Biochemist: What is the starting design, and how does it sit on its target?

Structural biologist: It is an 88-residue helical minibinder against an anti-sigma factor antagonist from Virgisporangium. Every structure here, and every gain, loss or lack of change in binding, is a computed estimate rather than a measurement.

Target sequence: MEFSITTRRLSGGVVEIVPHGEIDLETAPELRGAVDAAFAADEPALIRVDLSDVVFVDSVGISALVGGYHTAAIRGTRLVVTDPSEFVYKQLFISGVVGLFGSPRPRTPADGDTESPEPVG

Starting binder: SDYERYLYFRLLESMFVDIVLREVRKDPDLTEEELREKARRYVREFAEDVFGGSMSPEEIEKKVDRIADLKAEEVRERIREIREELRR

The two are predicted to dock like this:
């Protein structure tokens, strides 16, 4: 899977960062750069990192999130993560950092994951 | 806070191991010393990022050294396991 990041500036001063693929040693710098870039124009009110398309993360990938959280906190901006898979959530939980990011809930099937009219594996 | 500082140090320990394991898969011919140095560099950069306002460079280096020492046996065994796996 090829790694990419989508960044969206939403209303209310929210910057949404959506990484796709794997967050690890090779891709962590790009993720950290996206968080840093959120401050380029205006101070965001919130940085939201949407993990719904992240399929793998290790401790280096987690360090990019933690570094981003730390930098944002120094500037008075909260960073949260949303919609991790169960696997990604477990990695955040085992690392002890899940509470830093707003204690995200793992993505559940009820949000459309196996609904009848959509493609079902 | 003291709790966040504790979490950051735990993360540094995990990063050290993960970087070694990834680098040995990328280049199995790297020596243990080369692998450890790659891991030390990344761990140092992260520590500077999150502790640079509260720790001197010397204090940070001592923590990186301690992590490398703490994980030395684990990374040696994991390197051996990965090399055996790749030779199959």
């Amino acid at each position: 899977m090829e790694f990419s990041i989508t960044t969206r500036r939403l209303s209310g001063g929210v910057v949404e960062i959506v990484p796709h693929g794997e967050i690890d040693l090779e891709t962590a710098p790009e993720l950290r750069g996206a968080v840093d870039a959120a401050f380029a124009a205006d101070e965001p009110a919130l940085i939201r990192v949407d993990l719904s398309d992240v399929v793998f993360v290790d401790s280096v990938g987690i360090s990019a999130l933690v570094g981003g959280y730390h930098t944002a906190a120094i500037r008075g901006t909260r960073l949260v993560v949303t919609d991790p898979s169960e696997f990604v959530y477990k990695q955040l939980f085992i690392s002890g950092v899940v509470g830093l990011f707003g204690s995200p809930r793992p993505r559940t099937p009820a949000d459309g994951d196996t609904e009848s009219p959509e493609p079902v594996g | 806070s003291d709790y966040e500082r504790y979490l950051y140090f735990r993360l540094l320990e995990s990063m050290f191991v993960d970087i070694v394991l990834r680098e040995v898969r990328k280049d199995p011919d790297l020596t243990e010393e080369e692998l450890r140095e790659k891991a030390r560099r990344y761990v140092r950069e992260f520590a500077e990022d999150v502790f640079g306002g509260s720790m001197s460079p010397e204090e940070i280096e001592k923590k990186v050294d301690r992590i490398a020492d703490l994980k030395a046996e684990e990374v040696r065994e994991r390197i051996r396991e990965i090399r055996e796996e790749l030779r199959r």

The binder's first helix lays L11 and M15 against the target helix bearing S59, S63 and V66, and reaches the target's D24 to E26 loop with R22 and K26. Its second helix adds Y42, F46, D49 and V50. Each step modifies the running best, initially this design.

Biochemist: What does L11->M do?

Structural biologist: The variant is predicted to bind more weakly. The binder's L11 nestles among target S59, I62, S63 and V66. Methionine keeps the others but loses S59, and hydrogen bonds from binder S14 and M15 to S59 disappear, as does one from binder E4 to target Y69. Branched leucine probably seats the helix better.

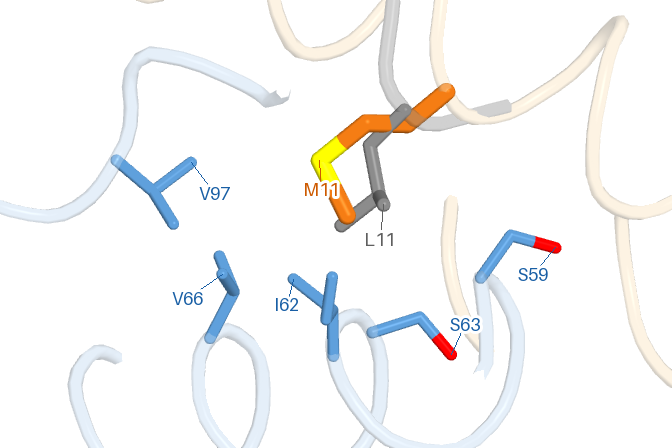
L11->M near target S59, I62, S63 and V66, with the old side chain gray, the new one orange and target residues blue. These views use one predicted model apiece and draw its polar contacts as dashes; the description keeps to bonds found in a majority of the models.

Biochemist: How about Y8->V + L11->K + S14->T?

Structural biologist: Predicted affinity falls sharply, and no reliable bound arrangement emerges. Originally Y8 touches target V66, and S14 has a backbone hydrogen bond with target S59. A charge in leucine's largely nonpolar site could be costly, but the swaps cannot be separated.

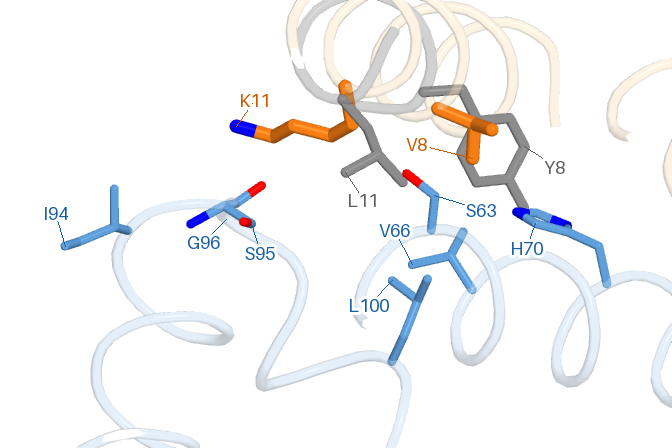
L11->K and Y8->V with target S63, V66, H70 and L100.

Biochemist: And R10->L + S14->N + R22->V?

Structural biologist: That is predicted to diminish binding greatly, leaving the placement uncertain. R10 only grazes target I94 to G96, whereas R22 lies against target L25 and forms a salt bridge with D24. Valine cannot make that bridge, though altering S14 may matter too.

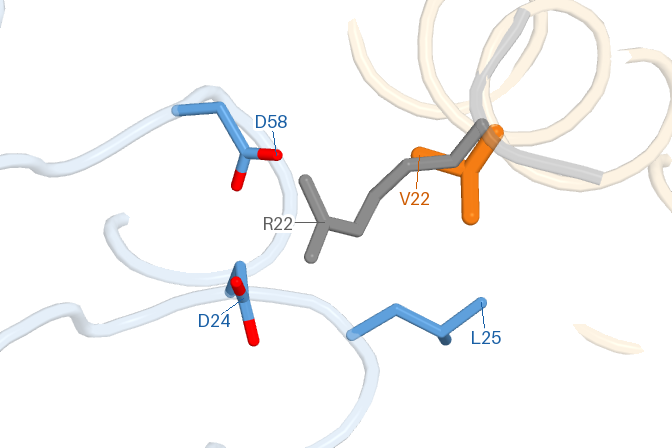
R22->V beside target D24, L25 and D58.

Biochemist: What happens with F46->I?

Structural biologist: Predicted binding is much reduced, with no dependable model of the complex. The F46 ring, on the second helix, covers target S63 and V66. Isoleucine is also hydrophobic, so the ring's reach and flat shape seem to matter.

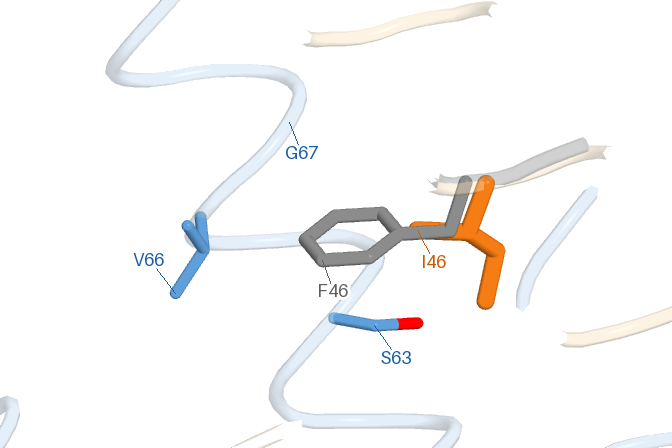
F46->I, overlaid on the earlier design's pose, with target S63, V66 and G67.

Biochemist: And D18->F?

Structural biologist: It is predicted to bind far more weakly and finds no convincing position. The binder's D18 sits near the like-charged target D58, but hydrogen-bonds to S59, including its backbone. Phenylalanine removes the repulsion at the price of those bonds, and may crowd this polar spot.

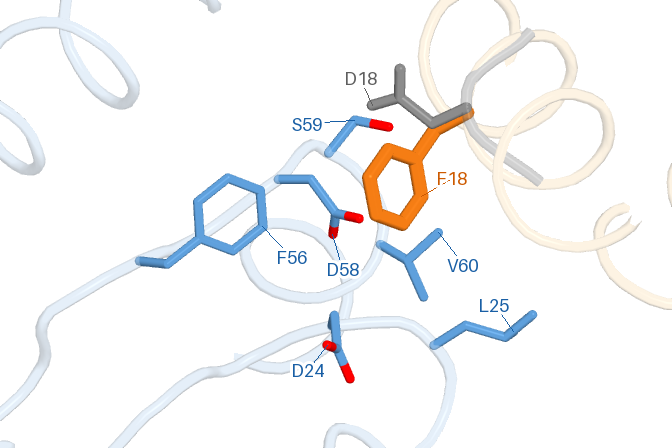
D18->F, overlaid on the earlier design's pose, near target D58, S59 and V60.

Biochemist: What about L11->N?

Structural biologist: Predicted affinity drops steeply, and the docking becomes unreliable. Asparagine puts a polar amide where leucine meets target I62 and V66. Together with the methionine result, that suggests this site needs both nonpolar character and the appropriate shape.

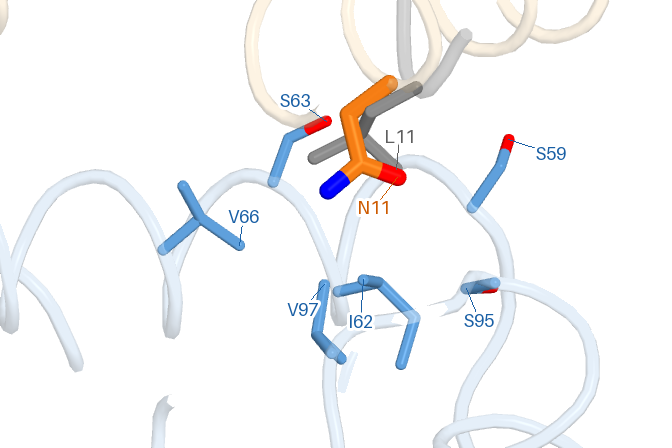
L11->N among target S59, I62, S63 and V66.

Biochemist: How does L7->I + M15->V + D18->N fare?

Structural biologist: It is predicted to boost binding, and becomes the running best. I7 stays against target G96 but leaves L100. V15 retains the backbone hydrogen bond with target S59 and trades contact with S63 for V60. N18 still hydrogen-bonds to S59, without a negative charge beside D58. Binder Y42 gains a hydrogen bond to target S63, while E4 loses its hold on target Y69 and L100, and L11 on V66. Charge relief and room around S63 are plausible benefits, but no single swap can take the credit.

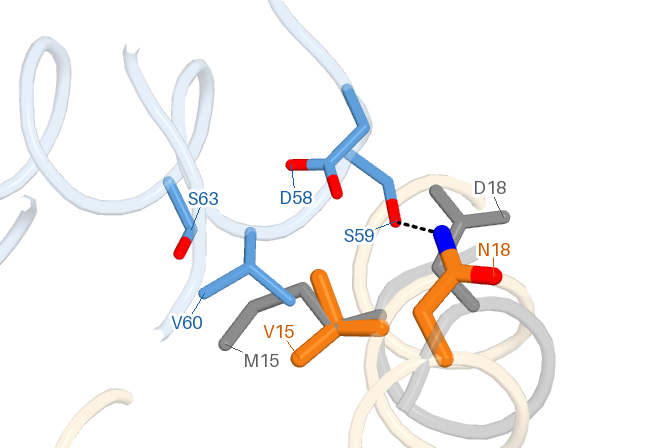
M15->V and D18->N with target D58, S59, V60 and S63.

Biochemist: From that design, what does E4->D + I7->M + R22->M give?

Structural biologist: Predicted binding is greatly reduced, with no trustworthy placement. In the running best, E4 only brushes target H70 and L100, and I7 meets G96. Methionine cannot reproduce R22's salt bridge with target D24, which makes it a suspect, though the other swaps may contribute.

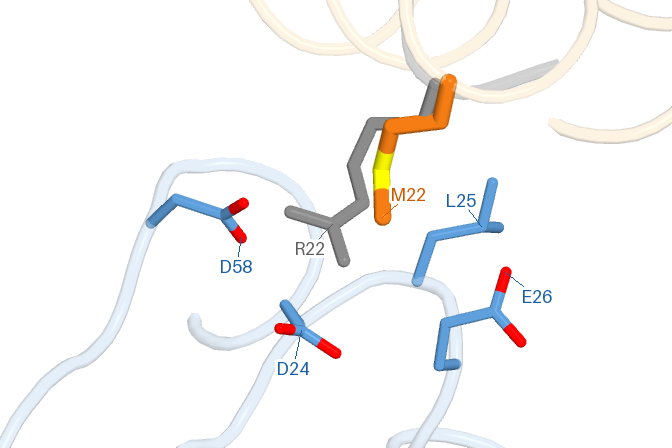
R22->M near target D24, L25, E26 and D58.

Biochemist: And Y42->K?

Structural biologist: This is predicted to diminish binding severely. Tyrosine rests against target V60 and hydrogen-bonds to S63, while lysine makes no lasting target contact. Binder Y8 also loses target H70, and N18 switches its hydrogen bond from S59 to D58, among other shifts. A ring tipped with a hydroxyl apparently suits this mixed nonpolar and polar surface.

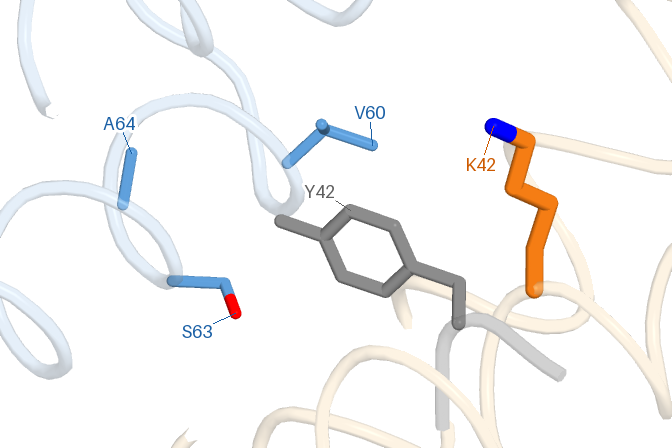
Y42->K beside target V60, S63 and A64.

Biochemist: What comes of S14->K?

Structural biologist: Predicted affinity falls a long way. The backbone hydrogen bond with target S59 goes, and lysine scarcely reaches that residue. Binder N18 picks up target D58 and V60, evidently without compensating. Small serine may allow a close approach of the helix that larger side chains disturb.

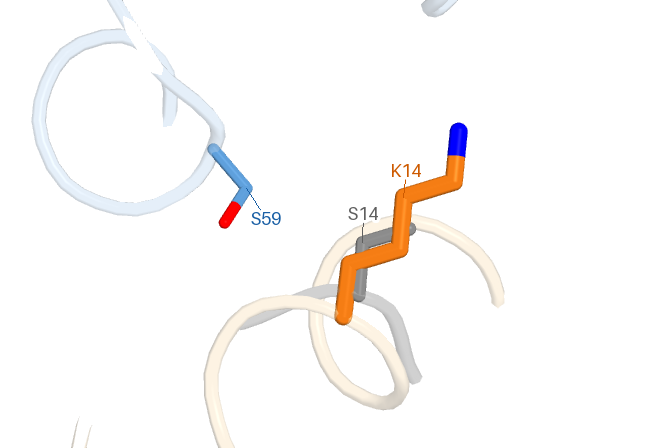
S14->K next to target S59.

Biochemist: How about Y8->W + S14->L + F46->S?

Structural biologist: The combination is predicted to bind much more weakly. In the running best, Y8 touches target V66, H70 and V97 and hydrogen-bonds to H70; tryptophan keeps only V66. L14 and V15 lack the backbone bonds with target S59, and S46 leaves S63 and V66. Binder E4 regains target Y69 and L100, and R22 pairs with D58, but the losses, spread over both helices, seem to dominate.

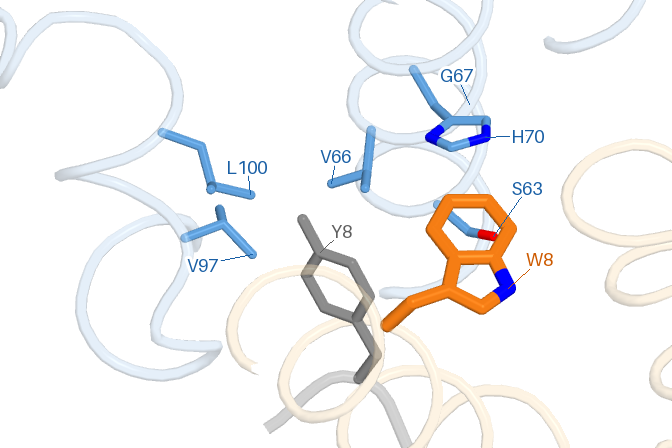
Y8->W with target V66, H70, V97 and L100.

Biochemist: And Y8->H + V15->I + D49->Y?

Structural biologist: Predicted binding is reduced substantially, and the complex is too uncertain to read. Histidine may not span tyrosine's site from target V66 to H70, and isoleucine adds bulk beside target S59 and V60. D49 only skims target R32 in the running best, but tyrosine removes its complementary charge. Any of these could contribute.

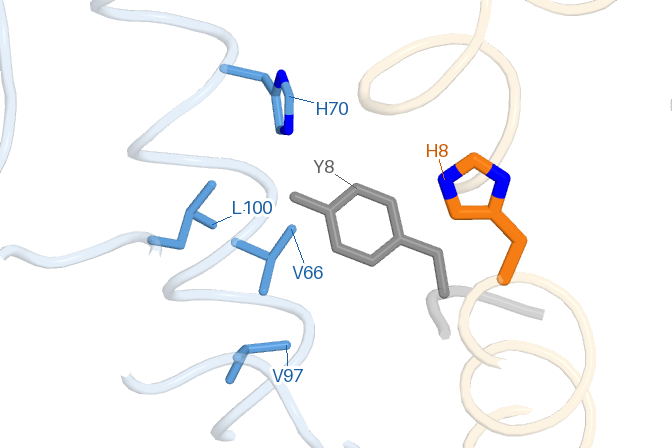
Y8->H, overlaid on the earlier design's pose, with target V66, H70, V97 and L100.

Biochemist: What about I7->L + V15->M + V64->L?

Structural biologist: Predicted affinity declines markedly. L7 still meets target G96, and binder position 64, on the third helix, has no stable target contact either way. M15 returns to target S63, losing V60 and the backbone bond with S59, while Y42 loses its hydrogen bond to S63 and touches L25. Methionine may compete with Y42 for space, although this step does not isolate it.

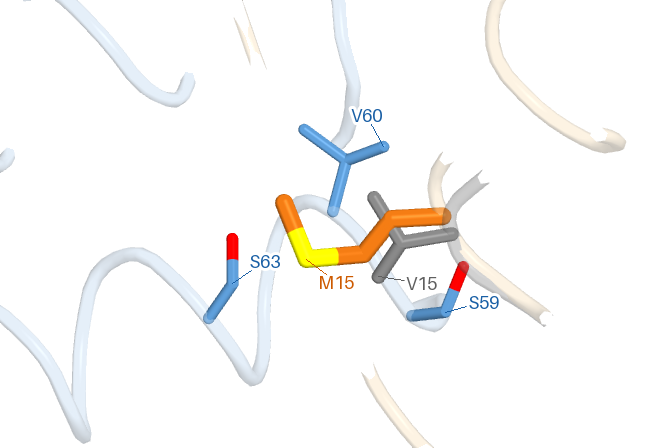
V15->M near target S59, V60 and S63.

Biochemist: And I19->T + E23->D + V50->L?

Structural biologist: These swaps are predicted to diminish binding heavily, and no credible arrangement remains. In the running best, I19 lightly touches target L25 and V60, E23 leans on L25, and V50 meets H70. Smaller or more polar side chains could uncover L25, and leucine could crowd H70, but the cause is unresolved.

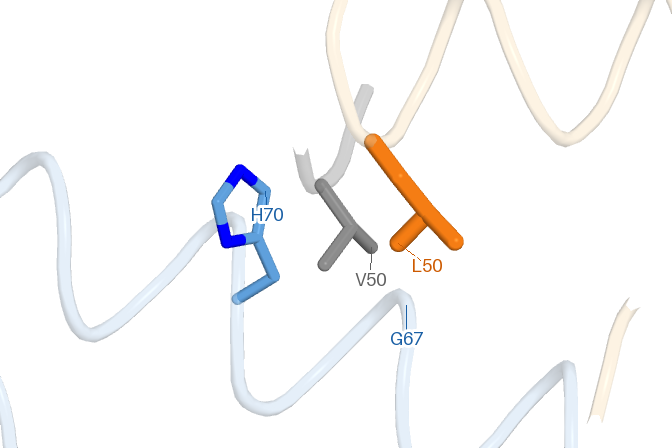
V50->L beside target G67 and H70.

Biochemist: What does E4->Y + V15->I + F46->T do?

Structural biologist: It is predicted to bind far more weakly, again without a reliable placement. E4 is peripheral, but V15 sits against target S59 and V60, and F46 covers S63 and V66. Removing that ring is a likely contributor, since isoleucine there was enough to lower predicted binding.

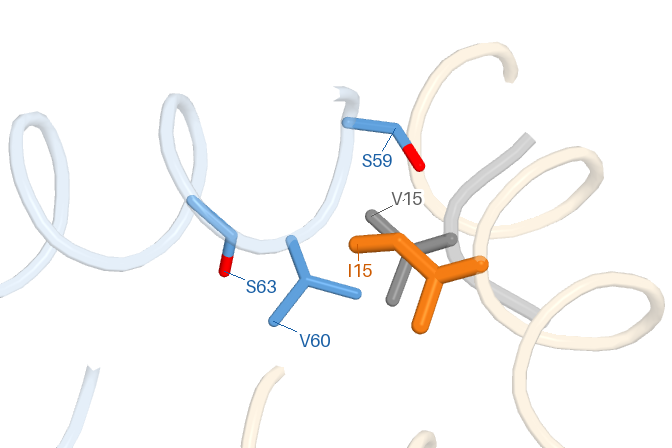
V15->I with target S59, V60 and S63.

Biochemist: And G52->P?

Structural biologist: Predicted binding is improved, so this becomes the running best. Glycine, in the loop after the binder's second helix, has no persistent target contact, and proline only grazes target I74. Farther away, binder N18 gains a hydrogen bond to target D58 and contact with V60, and R22 adds a salt bridge to D58. Proline may stiffen the loop and steady the helices, but its own contact hardly explains the gain.

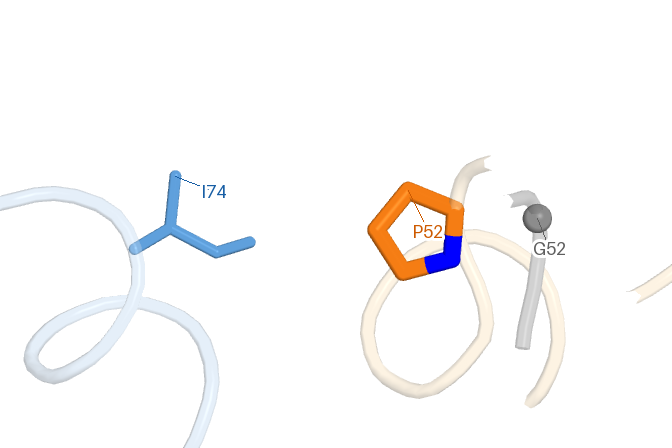
G52->P near target I74.

Biochemist: Which design comes out best overall?

Structural biologist: The one carrying L7->I + M15->V + D18->N + G52->P. It is predicted to bind much more tightly than the start, with a confidently modelled interface.

Final binder: SDYERYIYFRLLESVFVNIVLREVRKDPDLTEEELREKARRYVREFAEDVFPGSMSPEEIEKKVDRIADLKAEEVRERIREIREELRR

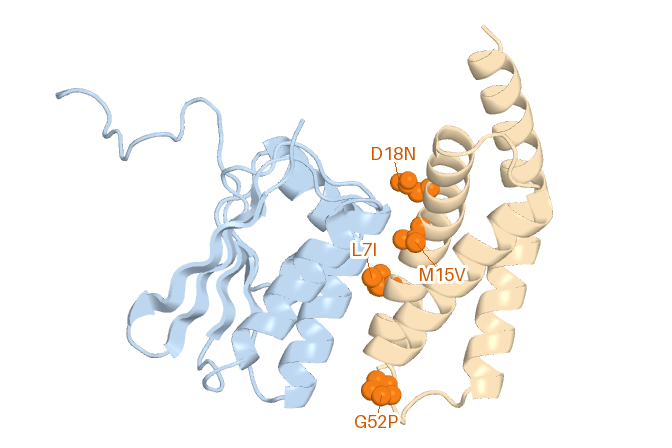
The whole final complex, with the target pale blue, the binder pale orange and side chains that differ from the start as orange spheres.

Biochemist: So what does this target want from a binder?

Structural biologist: The predictions favor a close fit along the target helix from S59 to H70. Single swaps give the clearest support for the binder's nonpolar L11 against target I62 and S63, small S14 beside S59, hydroxyl-bearing Y42 at V60 and S63, and aromatic F46 over S63 and V66. Proline is favored at loop position 52.

Evidence from combined swaps points to compact V15, neutral, hydrogen-bonding N18 near target D58 and S59, Y8 reaching target H70, and positive R22 pairing with target D24 and D58. At the edges, the model has binder I19 and E23 covering target L25, and binder K26 and D49 pairing with target E26 and R32.

The predictions argue against polar side chains at binder position 11, long ones at 14, a bulky hydrophobe at 18, and giving up the ring at 42 or 46.